Variants of an antibody Fv against human lymphocyte antigen 75

Target, the C-type lectin domain of human lymphocyte antigen 75: YLNNLYKIIPKTLTWHSAKRECLKSNMQLVSITDPYQQAFLSVQALLHNSSLWIGLFSQDDELNFGWSDGKRLHFSRWAETNGQLEDCVVLDTDGFWKTVDCNDNQPGAICYY

Starting Fv, with heavy (HC) and light (LC) chains each numbered sequentially: VH: EVQLVESGGGLVQPGGSLKLSCAASGFTSSRSDVNWVRQAPGKGLEWVARIRYKADNYDTYYADSVKDRFTISRDDSKNTAYLQMNNLKTEDTAVYYCARRGPGDSPPFEYWGQGTLVTVSS VL: QTVVTQEPSLTVSPGGTVTLTCGSSTGAIEDLDNVNWVQQKPGQAPRGLIGSYDYKYSGTPARFSGSLLGGKAALTLSGVQPEDEAEYYCLLRDGNLFVFGGGTKLTVL

Folding the sequences together gives this model.
Amino acid sequence: YLNNLYKIIPKTLTWHSAKRECLKSNMQLVSITDPYQQAFLSVQALLHNSSLWIGLFSQDDELNFGWSDGKRLHFSRWAETNGQLEDCVVLDTDGFWKTVDCNDNQPGAICYY
Amino acid sequence: EVQLVESGGGLVQPGGSLKLSCAASGFTSSRSDVNWVRQAPGKGLEWVARIRYKADNYDTYYADSVKDRFTISRDDSKNTAYLQMNNLKTEDTAVYYCARRGPGDSPPFEYWGQGTLVTVSS
Amino acid sequence: QTVVTQEPSLTVSPGGTVTLTCGSSTGAIEDLDNVNWVQQKPGQAPRGLIGSYDYKYSGTPARFSGSLLGGKAALTLSGVQPEDEAEYYCLLRDGNLFVFGGGTKLTVL
Repeated sequence: YLNNLYKIIPKTLTWHSAKRECLKSNMQLVSITDPYQQAFLSVQALLHNSSLWIGLFSQDDELNFGWSDGKRLHFSRWAETNGQLEDCVVLDTDGFWKTVDCNDNQPGAICYY
Repeated sequence: EVQLVESGGGLVQPGGSLKLSCAASGFTSSRSDVNWVRQAPGKGLEWVARIRYKADNYDTYYADSVKDRFTISRDDSKNTAYLQMNNLKTEDTAVYYCARRGPGDSPPFEYWGQGTLVTVSS
Repeated sequence: QTVVTQEPSLTVSPGGTVTLTCGSSTGAIEDLDNVNWVQQKPGQAPRGLIGSYDYKYSGTPARFSGSLLGGKAALTLSGVQPEDEAEYYCLLRDGNLFVFGGGTKLTVL
């Protein structure tokens, strides 16, 4: 919901580093749970012109994605290209969720309360 | 269970070539880097080469000490990575290990093979 | 070129606590450096202990912990056991490359 406070960390990070940076501010990597939140954050990713880490990840090689703050995954905005699924997720500048290697660098991350 | 097995080591003269293999089991083959690391007798670990996976165009990276002489590659259908070593020098004598990450969000270098010995001498 | 520095050797009594450190020539170690700690016992292959400076790999004993401390990465062993006698390497990510430290030989007496 739009009442949450959001923070974009505009520096190159791996997924684990992004999670730690959010926690340093007493925040979490963002969970995107409804289409209005998704639309708002999509505009932010476009304005920053960069892919941004979000809190979605797979805990095993079974691609069982879940939010790092424990919220239930039922809303999604996956990109149509599913051929190479990785274990961590970015919100890309086109507004879609794309899997990436958790140990790759991305140009930023989205935190929220 | 993840297992890595290196093979292809042996004795070779300076200027010669060898191709090492790293066969993995217990992975989905397409979703992790492979790293080669070597250890000269009585010395520490030295990172040698890295190959990315299909989604990242199989990009490769090398330590300066082996650049232009070594080529890392992989065959995902066999869940196997390779290290082609050309123009070998005596300083390339080492045990060669491969390393890969574990499942999920695991960082690199969790799993290591037992190593294969390469000896370069006249 | 990045140089990674570790204590050459450390000694600890069984049951004691020891902290190994890992420093970088390029400056303070940060989360982005993605530090890994690797254990190698005599005559054995290396084994991953900790990645991303504090992420414990499967099978890493609870007495091992990783942290960032004073601009360095730290590996702390609490309640050291005789089987912890080994060489410990730290490894930093440097862009798309990796760099090993020289290793710390831990003796348990």

All structures and effects described here were computed rather than measured, with each outcome resting on how a structure prediction model rated the interface.

1. The starting Fv served as the first template. HC P108Q replaced a CDR-H3 proline that rested against target Asn103. The mutation was predicted to be very harmful. The variant could not be placed reliably on the target, so its contacts were unknown. The rigid proline ring may have helped shape the loop as well as providing a contact.

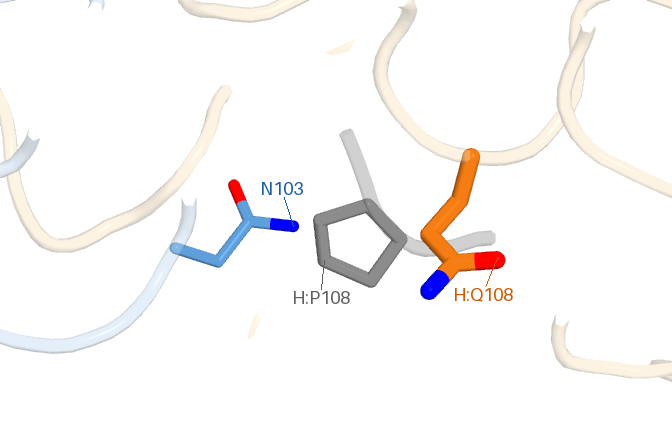
HC P108Q beside target Asn103, with the old side chain in gray, the new one in orange and the target in blue. The close-ups each come from a single predicted structure, whose polar contacts are dashed; a bond that most other predictions lack is treated as absent in the text.

2. HC R31N + G104S altered two loops. Arg31 in CDR-H1 formed salt bridges with target Asp61 and Asp87, hydrogen-bonded to the Asp61 backbone and lay against Leu63. Gly104 in CDR-H3 grazed target Ser58, Gln59, Asp60, Asp87 and Cys102. The modelled interaction got much weaker, and the template was kept. No dependable complex emerged, and this variant alone could not show which mutation was responsible.

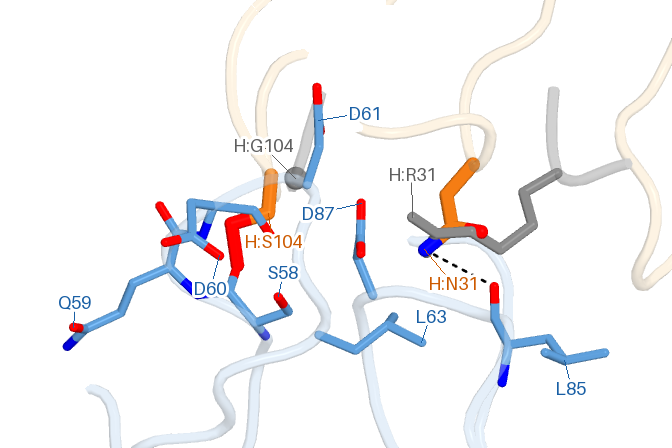
HC R31N + G104S among target Ser58, Gln59, Asp60, Asp61, Leu63 and Asp87.

3. HC R101K exchanged a CDR-H3 arginine, which formed a salt bridge with target Asp87, for lysine. This was predicted to improve binding, and the variant became the template. Lys101 only brushed target Asp87 and Asn103, but HC Asp105 gained a backbone-to-backbone hydrogen bond with target Ser58, and LC Asp54 settled against target Arg20. The slimmer side chain perhaps let the loop sit better while keeping a positive charge near an acidic surface.

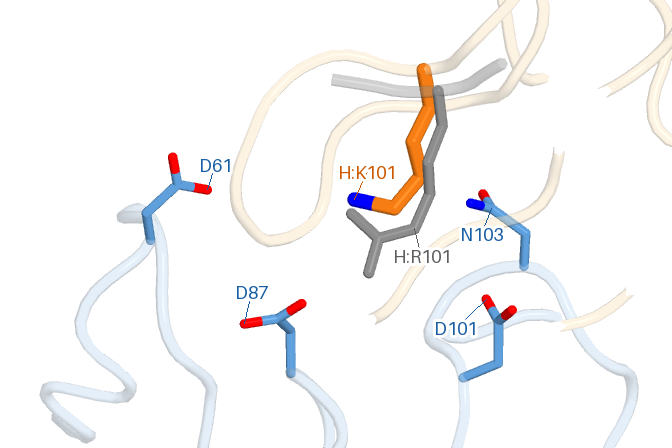
HC R101K with target Asp61, Asp87, Asp101 and Asn103.

4. LC R93S shortened a CDR-L3 arginine that hydrogen-bonded to target Asn105 and the backbone of Asn103. It was predicted to be harmless but offered no gain and was not adopted. Ser93 made no lasting contact, and LC Ser52 lost its hydrogen bonds to target Arg20. A new bond from the LC Leu32 backbone to target Asn105 may have partly compensated.

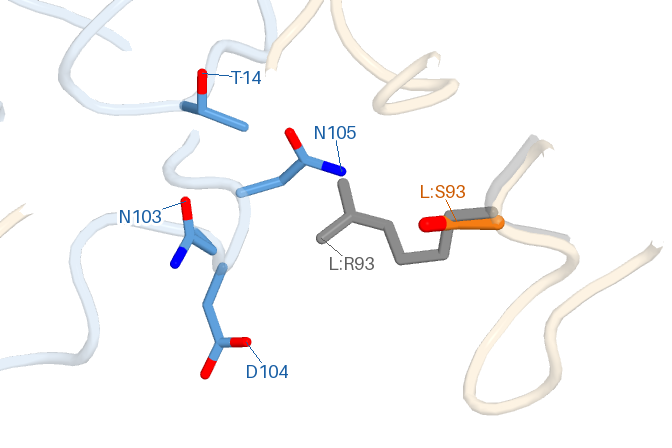
LC R93S with target Thr14, Asn103, Asp104 and Asn105.

5. HC K101R + G104S restored the arginine and added a side chain nearby in CDR-H3. Lys101 had lightly touched target Asp87 and Asn103, while Gly104 skimmed target Ser58 to Asp60 and Asp87. The pair was predicted to impair binding severely and was discarded. As in variant 2, which also contained both Arg101 and Ser104, no trustworthy binding position was found. The two residues may have crowded the loop when present together.

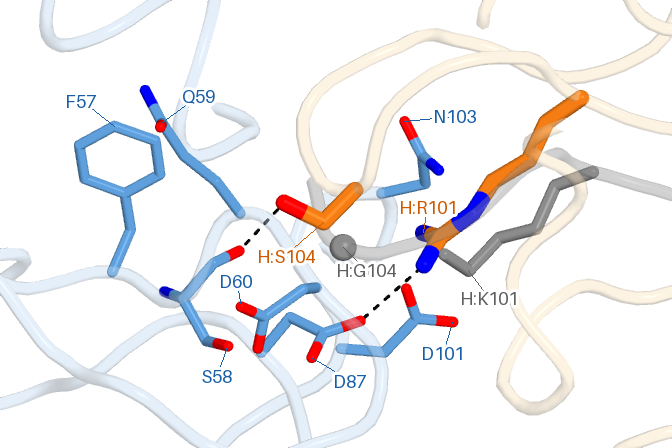
HC K101R + G104S with target Ser58, Gln59, Asp60, Asp87 and Asn103.

6. In HC R31N + P103R, the outgoing CDR-H1 arginine had bonded to the backbone of target Asp61 and leaned on Leu63 and Leu85, while the CDR-H3 proline had met target Asp60. The modelled interaction stayed about as strong, leaving the template in place. Asn31 lay against target Leu85 and bonded to its backbone. Arg103 contacted target Asp60 and Asp61 and formed a salt bridge with Glu62. The added arginine possibly made up for the one removed beside the same acidic loop.

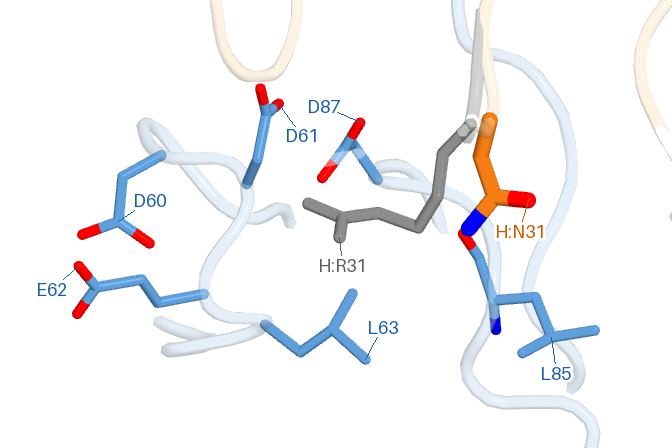
HC R31N with target Asp61, Glu62, Leu63, Leu85 and Asp87.

7. HC G104S alone replaced the glycine that skimmed target Ser58 to Asp60 and Asp87, this time with HC Lys101 present. It was predicted to be harmless, though it was not carried forward. Ser104 bonded to the backbone of target Ser58, while HC Asp105 lost its own bond there and other hydrogen bonds disappeared elsewhere. The contrast with variant 5 suggested that the loop could accommodate this serine alongside Lys101 but not alongside Arg101.

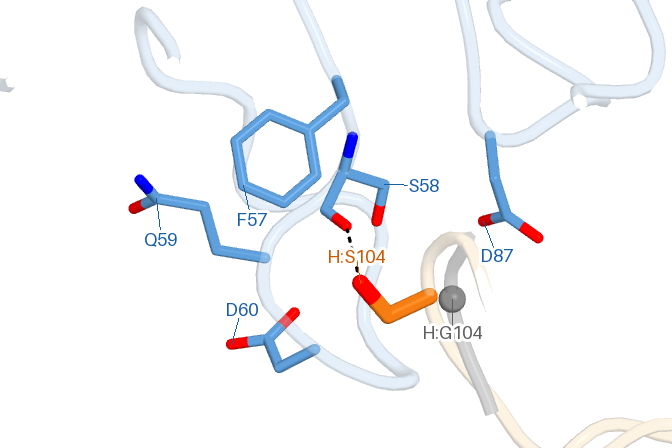
HC G104S with target Phe57, Ser58, Gln59, Asp60 and Asp87.

8. HC D105H changed a CDR-H3 aspartate that nestled against target His16, Phe57 and Cys102 and hydrogen-bonded to His16 and the Ser58 backbone. Predicted binding was essentially unchanged, as was the template. His105 kept the packing and the bond from its backbone to target His16, and it also reached Trp15. The extra ring contact may have balanced the lost hydrogen bonds, and a negative charge appeared unnecessary here.

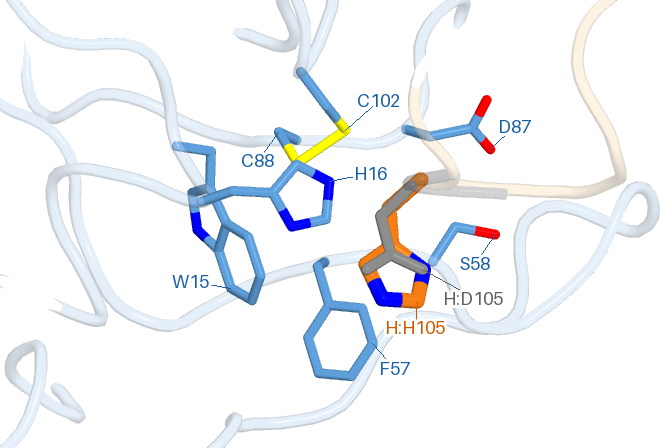
HC D105H with target Trp15, His16, Phe57, Ser58 and Cys102.

9. HC D105Y + LC L32S replaced that same aspartate, set against target His16, Phe57 and Cys102, along with a CDR-L1 leucine touching target Thr12. The combination was predicted to neither boost nor diminish binding and was not retained. Tyr105 preserved the packing and backbone hydrogen bonds and extended to target Trp15 and Gln59, while Ser32 still met Thr12. The site seemed to have room for a large ring, although the added contact brought no evident benefit.

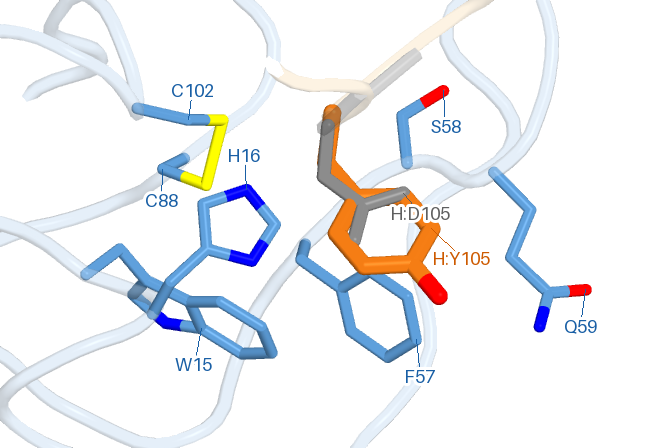
HC D105Y with target Trp15, His16, Phe57, Gln59 and Cys102.

10. LC D54Q neutralized a CDR-L2 aspartate that lay against target Arg20 and formed a salt bridge with it. The mutation was predicted to diminish binding and was dropped. Gln54 made only glancing contact with Arg20. The likely cause was the lost charge pair, since an amide can accept hydrogen bonds but lacks a carboxylate's attraction to arginine.

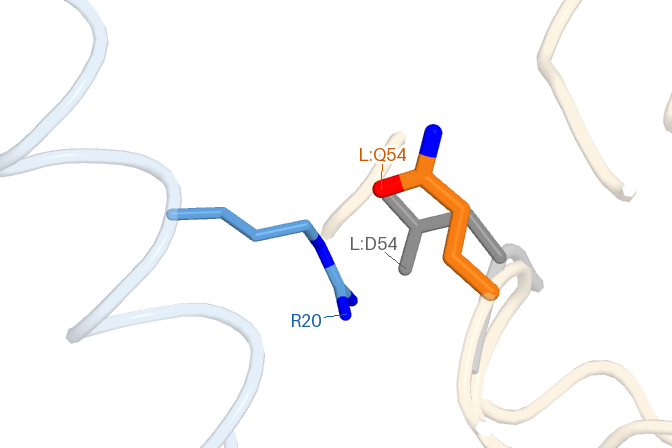
LC D54Q beside target Arg20.

11. HC F27R put a positive charge in place of a CDR-H1 phenylalanine that rested on target Asp61. The modelled interaction held roughly steady, and the template remained. Arg27 scarcely reached Asp61 and formed no salt bridge. Simply placing an opposite charge near an acidic residue was apparently not enough to help.

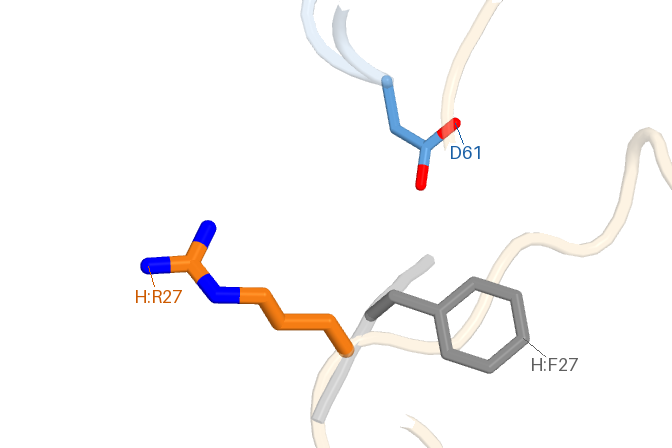
HC F27R beside target Asp61.

12. HC G104N + P108S replaced both the CDR-H3 glycine that grazed target Ser58 to Asp60 and Asp87 and the proline that sat against target Asn103. The pair was predicted to be highly harmful and was rejected. The modelled complex was too uncertain for contacts to be read. Glycine permits unusual backbone angles and proline restricts them, so the loop may have lost its shape. This agreed with variant 1, though neither mutation was tested alone.

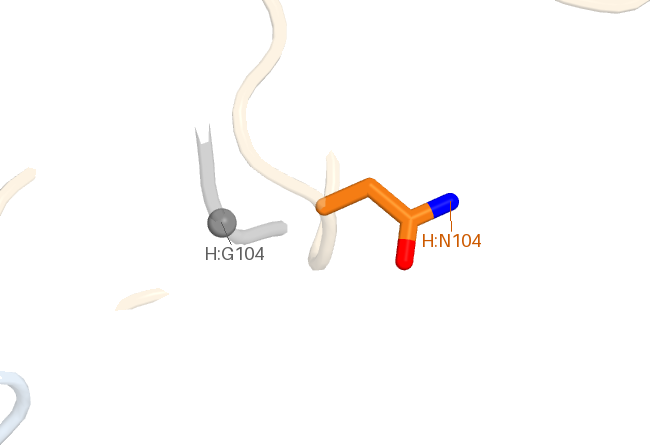
HC G104N, with the old binder laid onto the new pose and no target residue near enough to draw.

13. HC D105T introduced threonine where aspartate contacted target His16, Phe57 and Cys102 and bonded to the Ser58 backbone. It was predicted to impair binding, so the template stood. Thr105 kept the bonds to target His16 and added contact with Trp15 and Cys88, but the Ser58 bond vanished, as did a salt bridge between LC Asp31 and target Arg20. Histidine had lost the Ser58 bond without penalty, so a likelier explanation was that threonine's branching next to the backbone shifted the fit.

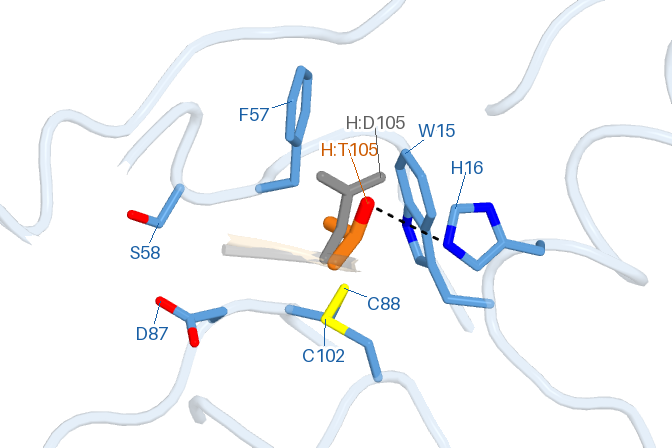
HC D105T with target Trp15, His16, Phe57, Ser58, Cys88 and Cys102.

14. HC D105N + LC L32S swapped the aspartate beside target His16, Phe57, Ser58 and Cys102 for its amide, and shortened the leucine on target Thr12. The modelled interaction got slightly stronger, making this variant the template. Asn105 retained the backbone bonds and the contact with Phe57 and Cys102. Ser32 only brushed target Thr12 and Asn105, while LC Ser52 gained contact with target His16. Keeping aspartate's shape without its charge may have suited this acidic region, but the small gain could not be assigned to either mutation.

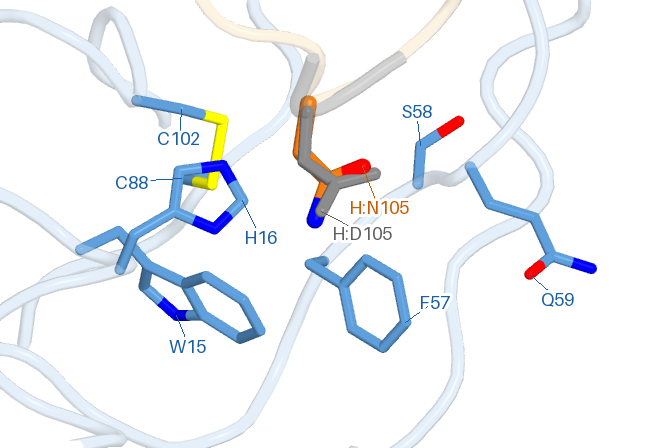
HC D105N with target Trp15, His16, Phe57, Ser58 and Cys102.

15. HC P103S + LC N34A changed the CDR-H3 proline lying on target Asp60 and a CDR-L1 asparagine in faint contact with target Thr14, Asn103 and Asn105. Together they were predicted to be harmless, without displacing the template. Ser103 skimmed target Gln59 to Asp61, and Ala34 had no consistent partner. Neither original side chain seemed essential, so the proline at HC 103 appeared more replaceable than the one at HC 108.

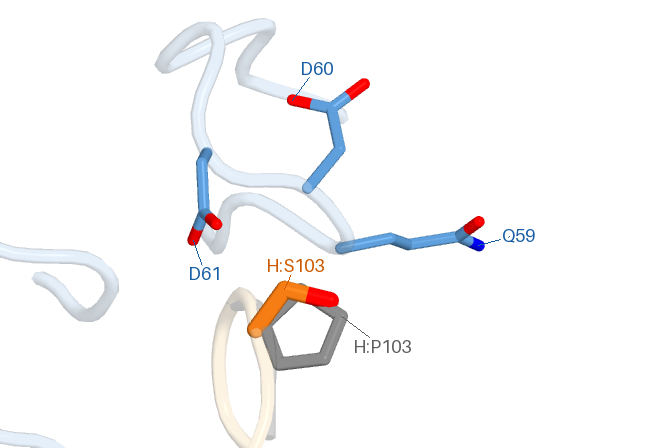
HC P103S with target Gln59, Asp60 and Asp61.

16. HC D56Q replaced a CDR-H2 aspartate that had no stable target contact in the template, although it had sat near the like-charged target Asp104 in the starting Fv. The mutation was predicted to boost binding greatly, and the variant became the template. Gln56 hydrogen-bonded to target Glu86, and HC Asp33 no longer lay close to target Asp101. The longer, neutral side chain probably relieved repulsion from this acidic patch while reaching a new partner.

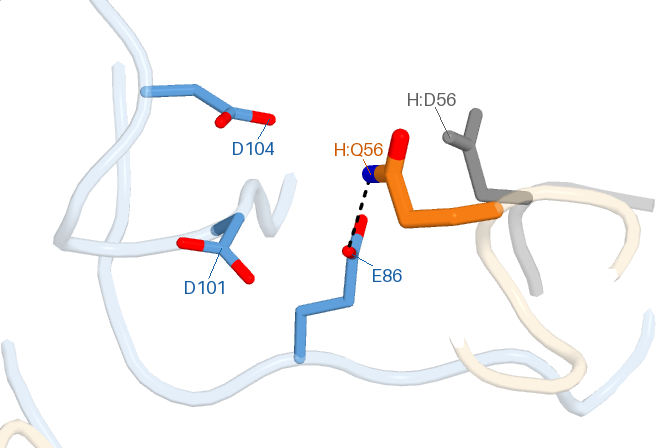
HC D56Q with target Glu86, Asp101 and Asp104.

17. HC R31Y substituted tyrosine for the CDR-H1 arginine, which now bonded to the backbone of target Asp61, lay against Leu63 and formed a salt bridge with Asp87. The modelled interaction got weaker, and the arginine stayed. Tyr31 rested on target Asp61 and Leu63 but made neither polar interaction. Packing alone seemed a poor substitute here, whereas the asparagine tolerated in variant 6 had made a hydrogen bond and come with a new arginine at HC 103.

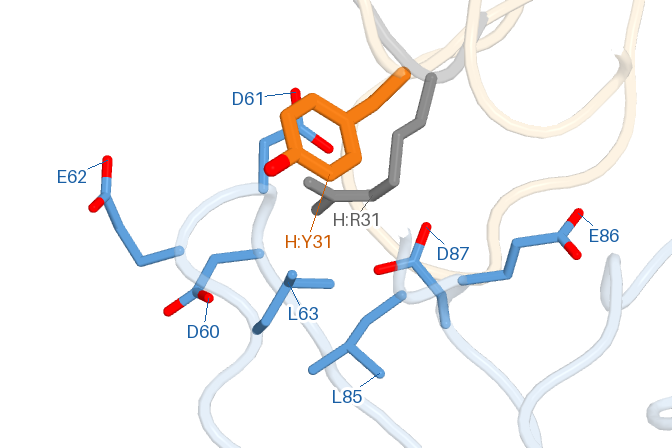
HC R31Y with target Asp61, Leu63, Leu85 and Asp87.

The best design was variant 16, which carried HC D56Q + HC R101K + HC D105N + LC L32S and was predicted to bind far better than the starting Fv.

Final Fv: VH: EVQLVESGGGLVQPGGSLKLSCAASGFTSSRSDVNWVRQAPGKGLEWVARIRYKAQNYDTYYADSVKDRFTISRDDSKNTAYLQMNNLKTEDTAVYYCARKGPGNSPPFEYWGQGTLVTVSS VL: QTVVTQEPSLTVSPGGTVTLTCGSSTGAIEDSDNVNWVQQKPGQAPRGLIGSYDYKYSGTPARFSGSLLGGKAALTLSGVQPEDEAEYYCLLRDGNLFVFGGGTKLTVL

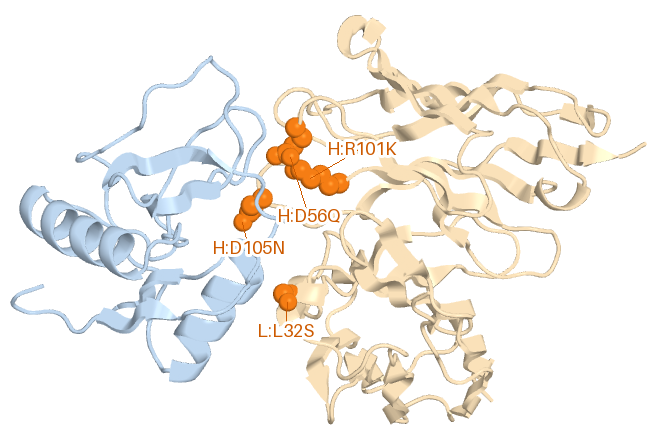
The whole final complex, with the target in pale blue, the binder in pale orange and the side chains that differ from the start as orange spheres.

Overall, the predictions favored a heavy chain that met the target's acidic loops with positive or neutral polar side chains. In the final model, HC Arg31 paired with target Asp87, HC Arg52 with target Asp101 and Asp104, and HC Tyr53 hydrogen-bonded to target Glu86 and Asp101, although positions 52 and 53 were never varied. Glutamine was strongly preferred to aspartate at HC 56, and lysine was preferred to arginine at HC 101.

In CDR-H3, the predictions favored keeping Pro108 against target Asn103, with glycine the safest choice at HC 104. HC 105 bonded through its backbone to target His16 and Ser58 and needed a side chain that fitted against Phe57 and Cys102. Asparagine served in the best design, and aspartate and aromatic rings were tolerated. On the light chain, the favored arrangement kept a negative charge at LC 54, which joined LC Asp31, Ser52 and Tyr53 around Arg20 on the target's helix. HC 27 and 103 and LC 32, 34 and 93 accepted the substitutions tried.

The changes to avoid, according to the predictions, were neutralizing LC Asp54, replacing HC Pro108, placing threonine at HC 105 or tyrosine at HC 31, and combining HC Ser104 with HC Arg101.